Mutating a helical minibinder against an Enterococcus PTS EIIA domain

A methionine in a surface loop marks the binding site on the target, a PTS EIIA type-2 domain-containing protein from Enterococcus. Two helices of the 93-residue starting minibinder meet it and extend over neighboring loops and helices. All structures and effects on binding described here come from computer prediction, not from experiment.

Target sequence: MTAEAEKFASELFVSLDVTKENLQELYQDIGNELVGKGMVVSDYGEKLQQREANFPTGLVTNFGNVAIPHTDAKYVKKPFVYAIRLTDEVITKRMDQPEIEIPVKLLFVLGFTKSEYQLVLLTKMMQALNNESISNQFQQVDSPERFKEVLKEQL

Starting binder sequence: DPEEELQEEIEEEIQEVFPKVLKALAIIKRLQDIYLELAESGEPGAERKMRRVAAAIKRTIRLYRRLAREYFALRRELAEVRAIRARKAAARS

In silico complex, binder last:
């Protein structure tokens, strides 16, 4: 990862083939893990769930549905991207049409420490998610290390 | 080659539209942060300000949706043209 990328994504975390019944369970577990790693403030999981409930982040792309849940920068101590691939689809809502439910298996929790890094990170993610080869790799790679390598190259 | 010219035109259109998509998205996310700050503040008049911010979010989401539709359509067209070019190149070899 380049020195520039470390400003907006200094840590990359990957959990593959995770089983969760719903997004609330997932965000609680991820929040607890990130607190334990010193990446976020103590109530991050609650803030993540609350923001997603008010402003869903589901995206329909040409290569599959994804979610990009995140919080305001003030809840993040160190910049990160946490990628999760689920075994089974869970239901979320579309960002641009919150009345529409969509199934997702792939999520990228974005942790930025400054508002100006949000645009850079979103640009990188949108470019990656609109690349067929990259999207296929995110869906198909069989190790967290391989996933992280692919993700790191995009950032 | 007509497919090469078409690909270049699509690529140029993508370069013009994509920054607008991202700018609209950034505005939406900033407005959402403001909305949540107001909700947590407990200030007198916060509810009225939240309604105004929510209206701005809706307007900006409508803009984002138009731009995103154009962007994703261009990306599909690009993929199709690239596929046609690849098939023609393979047939010549």
């Amino acid at each position: 990862m380049t020195a520039e990328a470390e400003k907006f994504a200094s840590e990359l975390f990957v959990s593959l083939d995770v089983t969760k019944e719903n997004l609330q369970e997932l965000y609680q577990d991820i929040g607890n893990e990130l607190v334990g790693k010193g990446m976020v403030v103590s109530d991050y999981g609650e803030k993540l769930q609350q923001r997603e409930a008010n402003f869903p982040t589901g995206l329909v792309t040409n290569f599959g549905n994804v979610a990009i849940p995140h919080t305001d920068a003030k809840y993040v101590k160190k910049p990160f991207v946490y990628a999760i691939r689920l075994t089974d689809e869970v239901i979320t809502k579309r960002m641009d049409q919150p009345e529409i439910e969509i199934p997702v298996k792939l999520l990228f929790v974005l942790g930025f420490t400054k508002s100006e890094y949000q645009l850079v990170l979103l640009t990188k993610m949108m470019q990656a998610l609109n690349n067929e080869s990259i999207s296929n790799q995110f869906q198909q790679v069989d190790s967290p290390e391989r996933f992280k390598e692919v993700l790191k190259e995009q950032l | 080659d007509p497919e090469e010219e078409l690909q270049e035109e699509i690529e140029e259109e993508i370069q013009e539209v994509f920054p607008k998509v991202l700018k609209a998205l950034a505005i939406i996310k900033r407005l959402q942060d403001i909305y949540l700050e107001l909700a947590e503040s407990g200030e007198p008049g916060a509810e009225r300000k939240m309604r105004r911010v929510a209206a701005a979010i809706k307007r900006t989401i409508r803009l984002y949706r138009r731009l995103a539709r154009e962007y994703f359509a261009l990306r599909r067209e690009l993929a199709e043209v690239r596929a046609i070019r690849a098939r023609k190149a393979a047939a010549r070899s």

Mutations are always in the binder. Each design is built from and compared with the baseline, the best design up to that point, which is initially the starting binder.

Design 1. L22Y+Q32R alters two residues of binder helix 1: L22 rests against target T123, and Q32 hydrogen-bonds to target R51 and touches F55. The design comes out far behind in the prediction. It has no reliable placement on the target, so its contacts are unknown, although an arginine facing target R51 could plausibly be repelled.

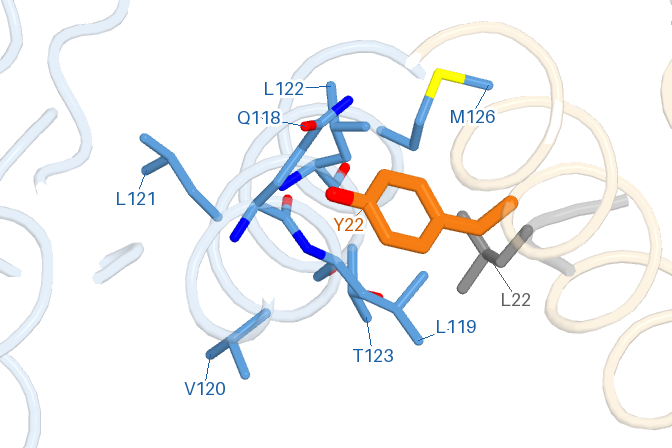
L22Y, laid onto the baseline pose near target L122, T123 and M126, with the old side chain gray, the new one orange and target residues blue. These views use one predicted model apiece and draw its polar contacts as dashes; some don't hold up in repeat predictions, and the text doesn't count them.

Design 2. K29E+L36H+E40Q changes helix 1, where K29 touches target H70 and Q118, L36 lies against target R51, N54 and F55, and E40 forms a salt bridge with target K47. The set is expected to hurt greatly. The model finds no convincing complex; losing a nonpolar contact and an ion pair together may be responsible.

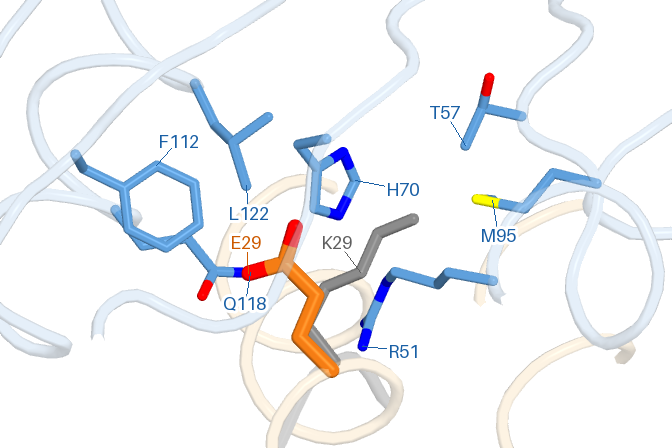
K29E, laid onto the baseline pose near target R51, H70 and Q118.

Design 3. F18Y+I57L+Y64L involves both helices. F18 contacts target M126 and Q127, I57 contacts target F55, and Y64 covers target M95 and D96. The design is far inferior by the score, and its position is uncertain. Leucine may cover the methionine loop less well than a tyrosine ring, but that change is not isolated.

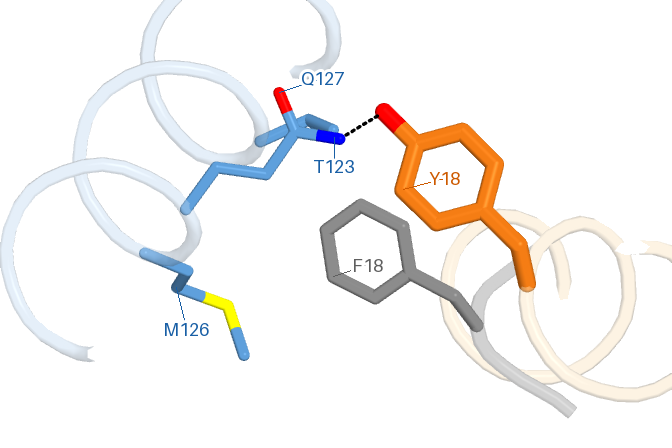
F18Y beside target T123, M126 and Q127.

Design 4. L22F+Q32R+D33E replaces the leucine against target T123 and two partners of target R51: the hydrogen-bonding Q32 and the salt-bridging D33, which also lies near the like-charged target D72. The prediction puts it far behind, without a dependable pose. It shares Q32R and an aromatic residue 22 with design 1, so either could be at fault.

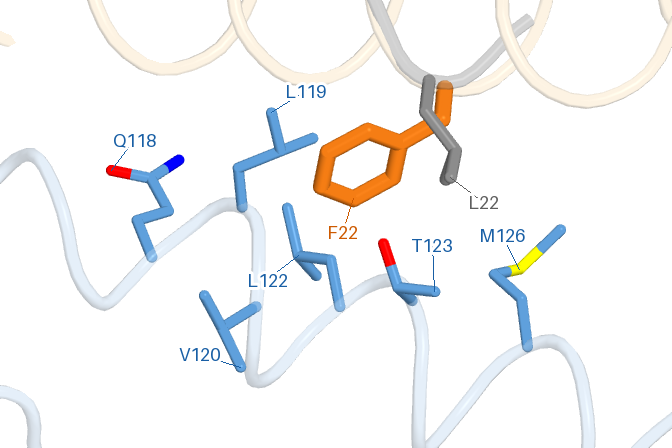
L22F, laid onto the baseline pose near target L119, T123 and M126.

Design 5. L22E+I61R puts charges where L22 touches target T123 and I61, in helix 2, touches target D96. The score is about level, and the baseline stays. The binder adopts a different pose, in which E22 forms a salt bridge with target R51, hydrogen-bonds to H70 and touches M95 and L122. R61 has no lasting partner. The result therefore says little about either charge in the original pose.

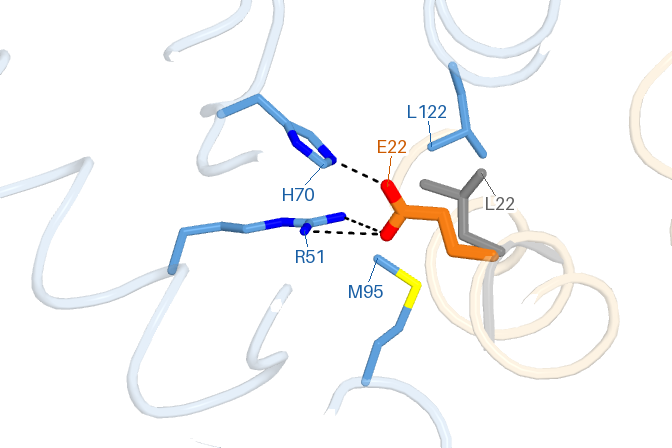
L22E, with the old binder laid onto the new pose, near target R51, H70, M95 and L122.

Design 6. L36K+R75Y replaces the leucine against target R51, N54 and F55, and the helix 2 arginine that hydrogen-bonds to the backbone of target N130. A large loss in binding is expected. No trustworthy pose emerges, but lysine would bring a positive charge close to target R51, which may be unfavorable.

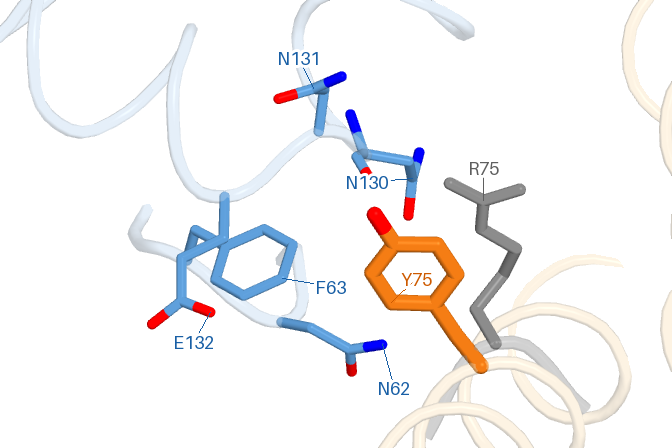
R75Y, laid onto the baseline pose near target N62, F63 and N130.

Design 7. L22F+L36F+E37Y adds three rings to helix 1. L22 contacts target T123, L36 contacts target R51, N54 and F55, and E37 sits near the negative target D72. By the score, this design is far inferior. The model cannot place it with confidence; the added bulk may outweigh any relief of charge repulsion.

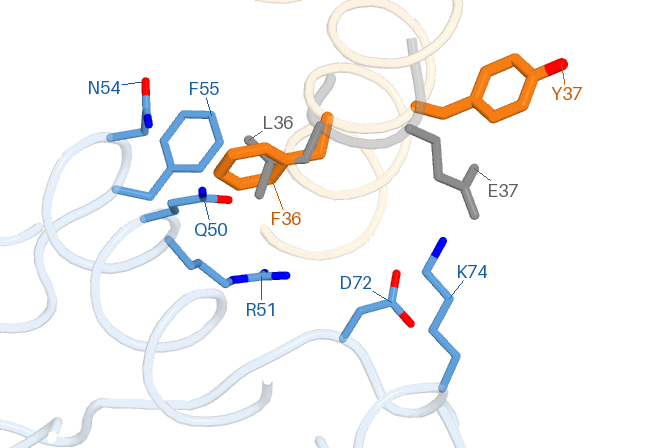
L36F and E37Y near target R51, N54, F55 and D72.

Design 8. F18E+L25I+R65P affects F18, against target M126 and Q127; L25, against target M95 and L122; and R65, which hydrogen-bonds to the backbone of target D96 and touches Q97. It comes out far behind in the prediction, with no settled arrangement. Proline tends to disrupt helices, and glutamate replaces a nonpolar contact with a charge, so several causes are possible.

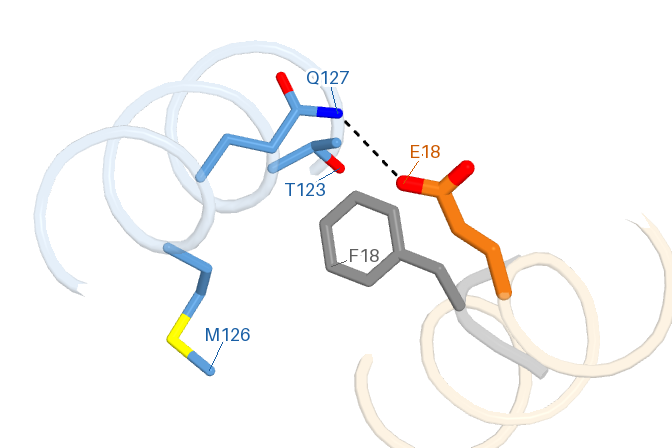
F18E beside target T123, M126 and Q127.

Design 9. K29T+L36F replaces the lysine touching target H70 and Q118 and the leucine touching target R51, N54 and F55. The pair is expected to hurt. T29 reaches only target Q118, while F36 keeps the leucine's partners and adds target Q50. Binder F72 gains target T61, and binder E37 no longer crowds target D72. These mostly favorable-looking changes do not explain the loss.

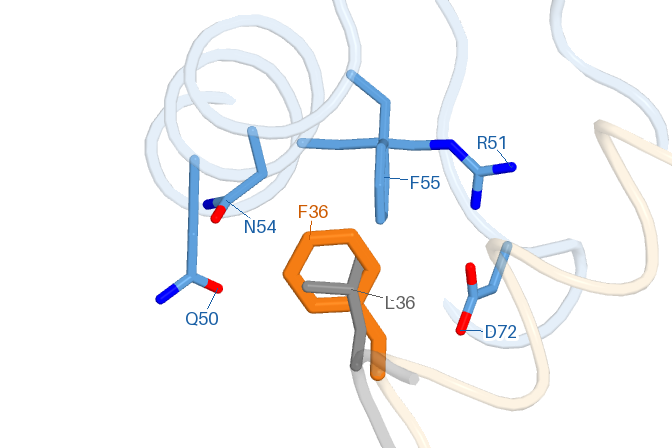
L36F among target Q50, R51, N54 and F55.

Design 10. L22F+E40I exchanges the leucine at target T123 and the glutamate paired with target K47. The result is far inferior by the score. F22 now reaches target M126 as well, but binder F18 loses that contact. I40 has no consistent partner, although binder E37 gains a salt bridge with target K74. A ring at 22 may crowd its neighbor, though the lost K47 pairing could also matter.

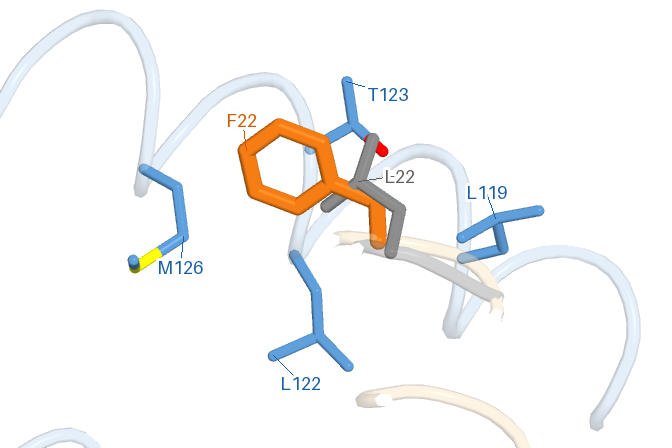
L22F beside target L119, L122, T123 and M126.

Design 11. K29A+R65Q shortens the lysine at target H70 and Q118 and neutralizes the arginine at target D96 and Q97. Predicted binding is essentially unchanged, and the baseline stands. The A29 backbone hydrogen-bonds to target R51, and Q65 retains the bond to the target D96 backbone. Binder L25 and I28 gain contacts while Y64, F72 and R76 lose some. Neither positive charge appears indispensable.

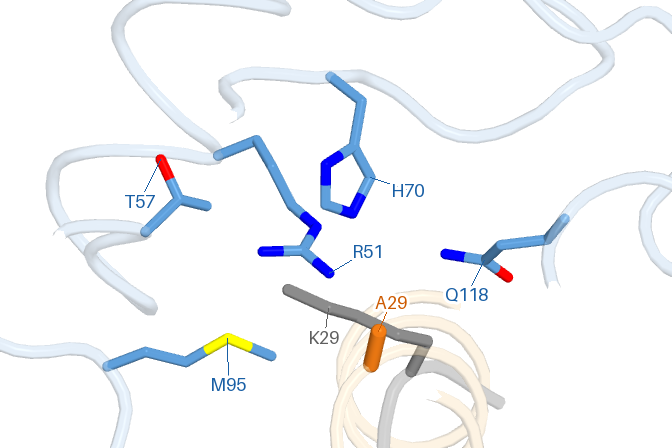
K29A near target R51, H70, M95 and Q118.

Design 12. L25F+I61R+F72M changes L25, against target M95 and L122; I61, against target D96; and F72, which touches target N130 and bonds through its backbone to N62. The design comes out ahead in the prediction and becomes the baseline. F25 adds target I68 and M126 to the leucine's partners. R61 hydrogen-bonds to the target M95 backbone and lies along D96 and P98. M72 keeps the backbone bond and settles against target V60, T61 and N62. Binder I28 gains target M95, while binder Q32 loses its bond to target R51. Fuller nonpolar packing and the new loop bond are likely contributors, but none is isolated.

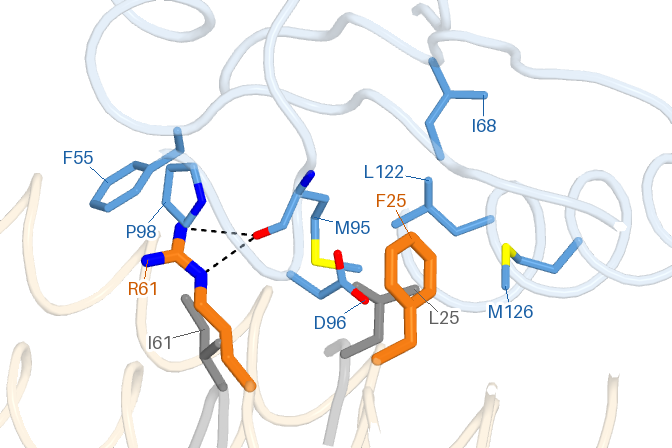
L25F and I61R with target I68, M95, D96, P98, L122 and M126.

Design 13. E16K+D33N+E77A alters two glutamates that make no regular target contact, along with D33, which pairs with target R51 near target D72. It is superior by the score, and all three mutations are carried forward. N33 hydrogen-bonds to target R51 and Q118, while K16 and A77 remain without partners. A neutral amide probably suits this mixed-charge spot because it keeps polar bonds without repelling target D72. The more positive overall charge could also contribute.

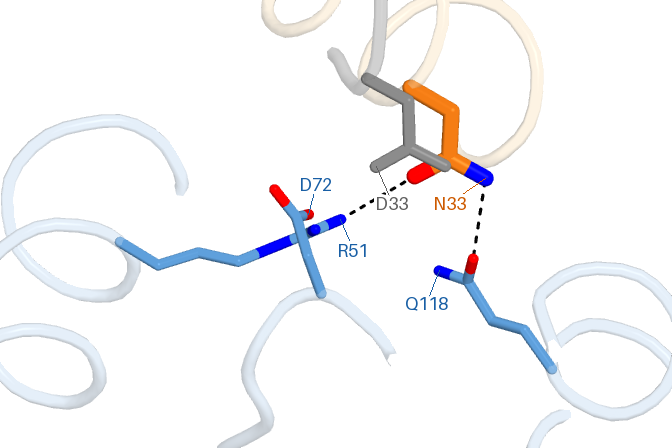
D33N with target R51, D72 and Q118.

Design 14. F18Y+L22I+R75Q starts from a baseline in which F18 touches target Q127 and N130, L22 touches target M126, and R75 touches target N62. The combination is expected to hurt. Y18 only grazes target T123 and Q127, and Q75 only grazes target N62. I22 meets target T123 and M126, and binder R76 bonds to target N62, but these gains apparently fail to offset the looser contacts at 18 and 75.

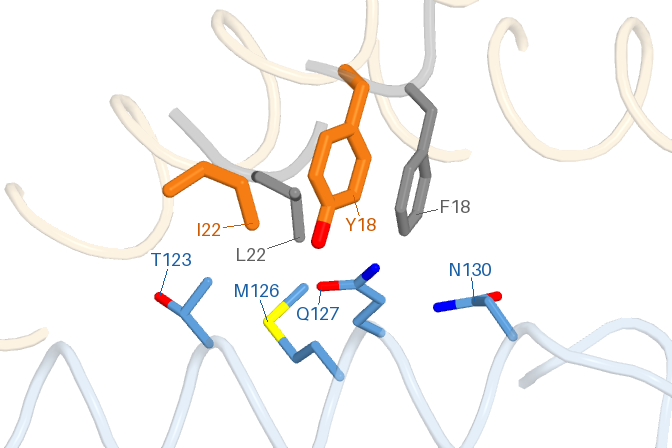
F18Y and L22I with target T123, M126, Q127 and N130.

Design 15. Q32Y+I57M+M72H replaces Q32, against target F55; I57, in marginal contact with the same ring; and M72, against target V60, T61 and N62. The prediction leaves it far behind. Y32 spreads over target R51, N54 and F55, M57 has no stable contact, and H72 retains only target N62. Binder F25 loses target M126, binder A26 loses target L119, and binder K29 approaches the like-charged target R51. The larger tyrosine may displace helix 1, and histidine may fit its spot less well than flexible methionine.

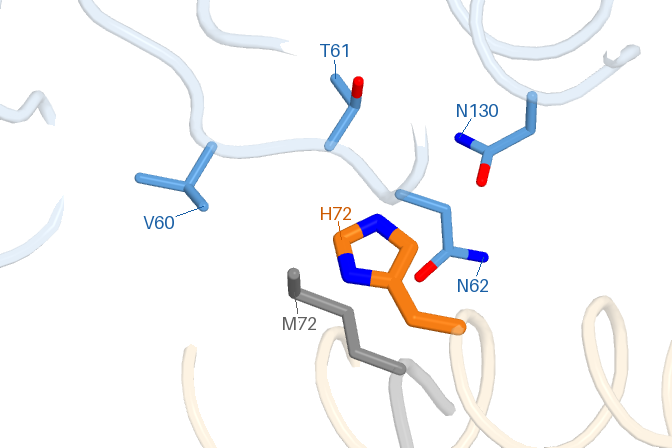
M72H with target V60, T61, N62 and N130.

Design 16. A26L+K29F changes adjacent turns of helix 1, where A26 touches target L119 and K29 now touches target L122. The pair is expected to help, and it enters the baseline. L26 contacts both target leucines, F29 lies against target H70, M95 and L122, and binder F25 extends to target L59. The two residues probably enlarge the hydrophobic cluster, which the smaller or charged residues tried at 29 cannot do as well. Their separate shares are unknown.

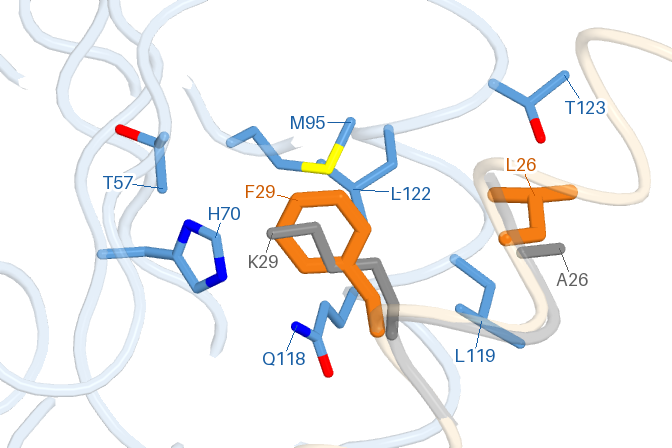
K29F and A26L with target H70, M95, L119 and L122.

Design 17. F25Y+E40Q modifies the ring contacting target L59, I68, M95, L122 and M126, and the glutamate that now pairs with target K74 near target D72. The design is neither superior nor inferior by the score, so the baseline is retained. Y25 loses target L59 and I68, Q40 only brushes both charged residues, and binder Y71 gains a hydrogen bond to target N130. Removing an attraction and a repulsion together may roughly cancel.

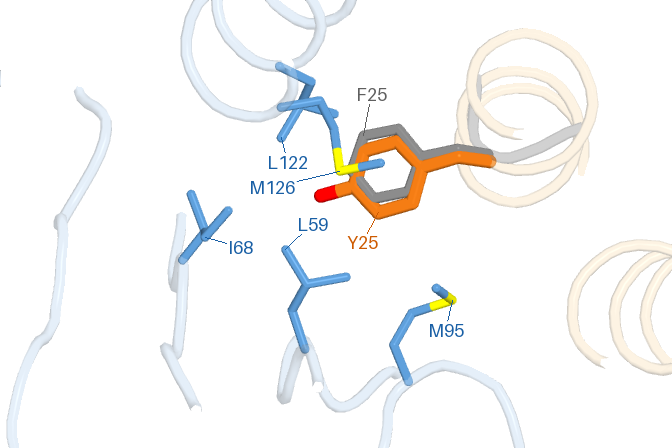
F25Y with target L59, I68, M95, L122 and M126.

Design 18. F25L+R61M+R75H replaces the same central ring, the arginine bonded to the target M95 backbone, and the arginine against target N62 and F63. It comes out behind in the prediction. L25 keeps only target M95 and L122, M61 touches only target D96, and H75 shifts to target N130. The smaller residue at 25 and the missing hydrogen bond are plausible causes, consistent with design 12.

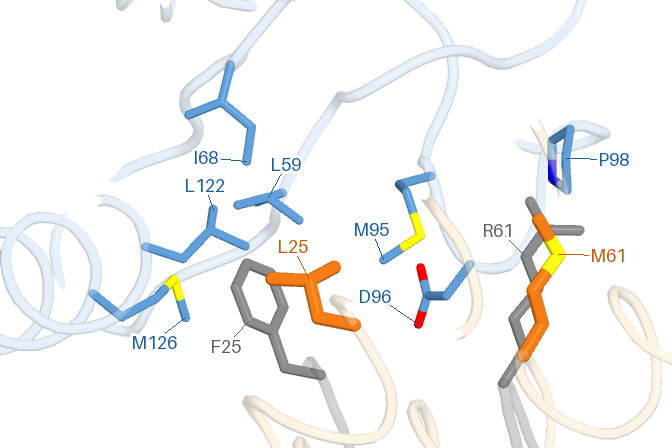
F25L and R61M with target L59, I68, M95, D96, P98 and L122.

Design 16 is the best overall. It carries E16K+L25F+A26L+K29F+D33N+I61R+F72M+E77A, has a confidently predicted interface, and is far superior to the starting binder by the score.

Final binder sequence: DPEEELQEEIEEEIQKVFPKVLKAFLIIFRLQNIYLELAESGEPGAERKMRRVAAAIKRTRRLYRRLAREYMALRRALAEVRAIRARKAAARS

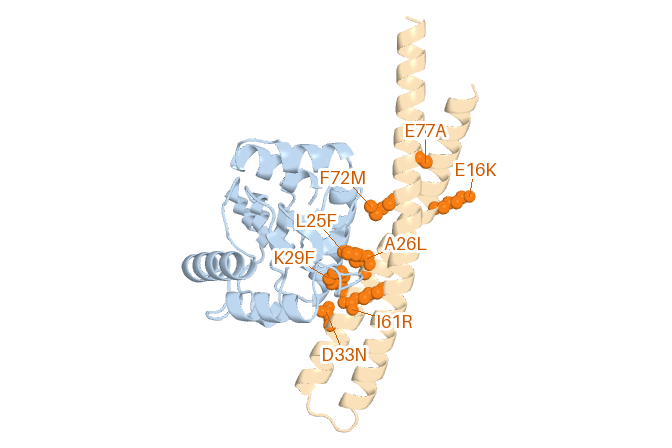
The final complex, with the target pale blue, the binder pale orange and side chains that differ from the start as orange spheres.

The predictions favor a hydrophobic center over target M95, L122 and M126. Binder position 25 does best with an aromatic ring, phenylalanine reaching furthest, supported by L26, I28 and F29. Binder F18 and L22 cover the adjoining target helix, and Q32, Y35 and L36 surround target F55.

Around this center, the favored residues are a neutral amide at binder 33 for target R51 and Q118, and binder R61 and R65 for hydrogen bonds to the backbone of the methionine loop, with Y64 alongside. Glutamine also makes the bond at 65. Binder M72 and R75 cover the target stretch from V60 to F63.

The predictions argue against aromatic residues at binder 22, replacing F18 or L36, larger residues at 32, an acid near target D72 at 33, and proline within helix 2. Because every design combines mutations, these preferences remain inferences rather than effects of single residues.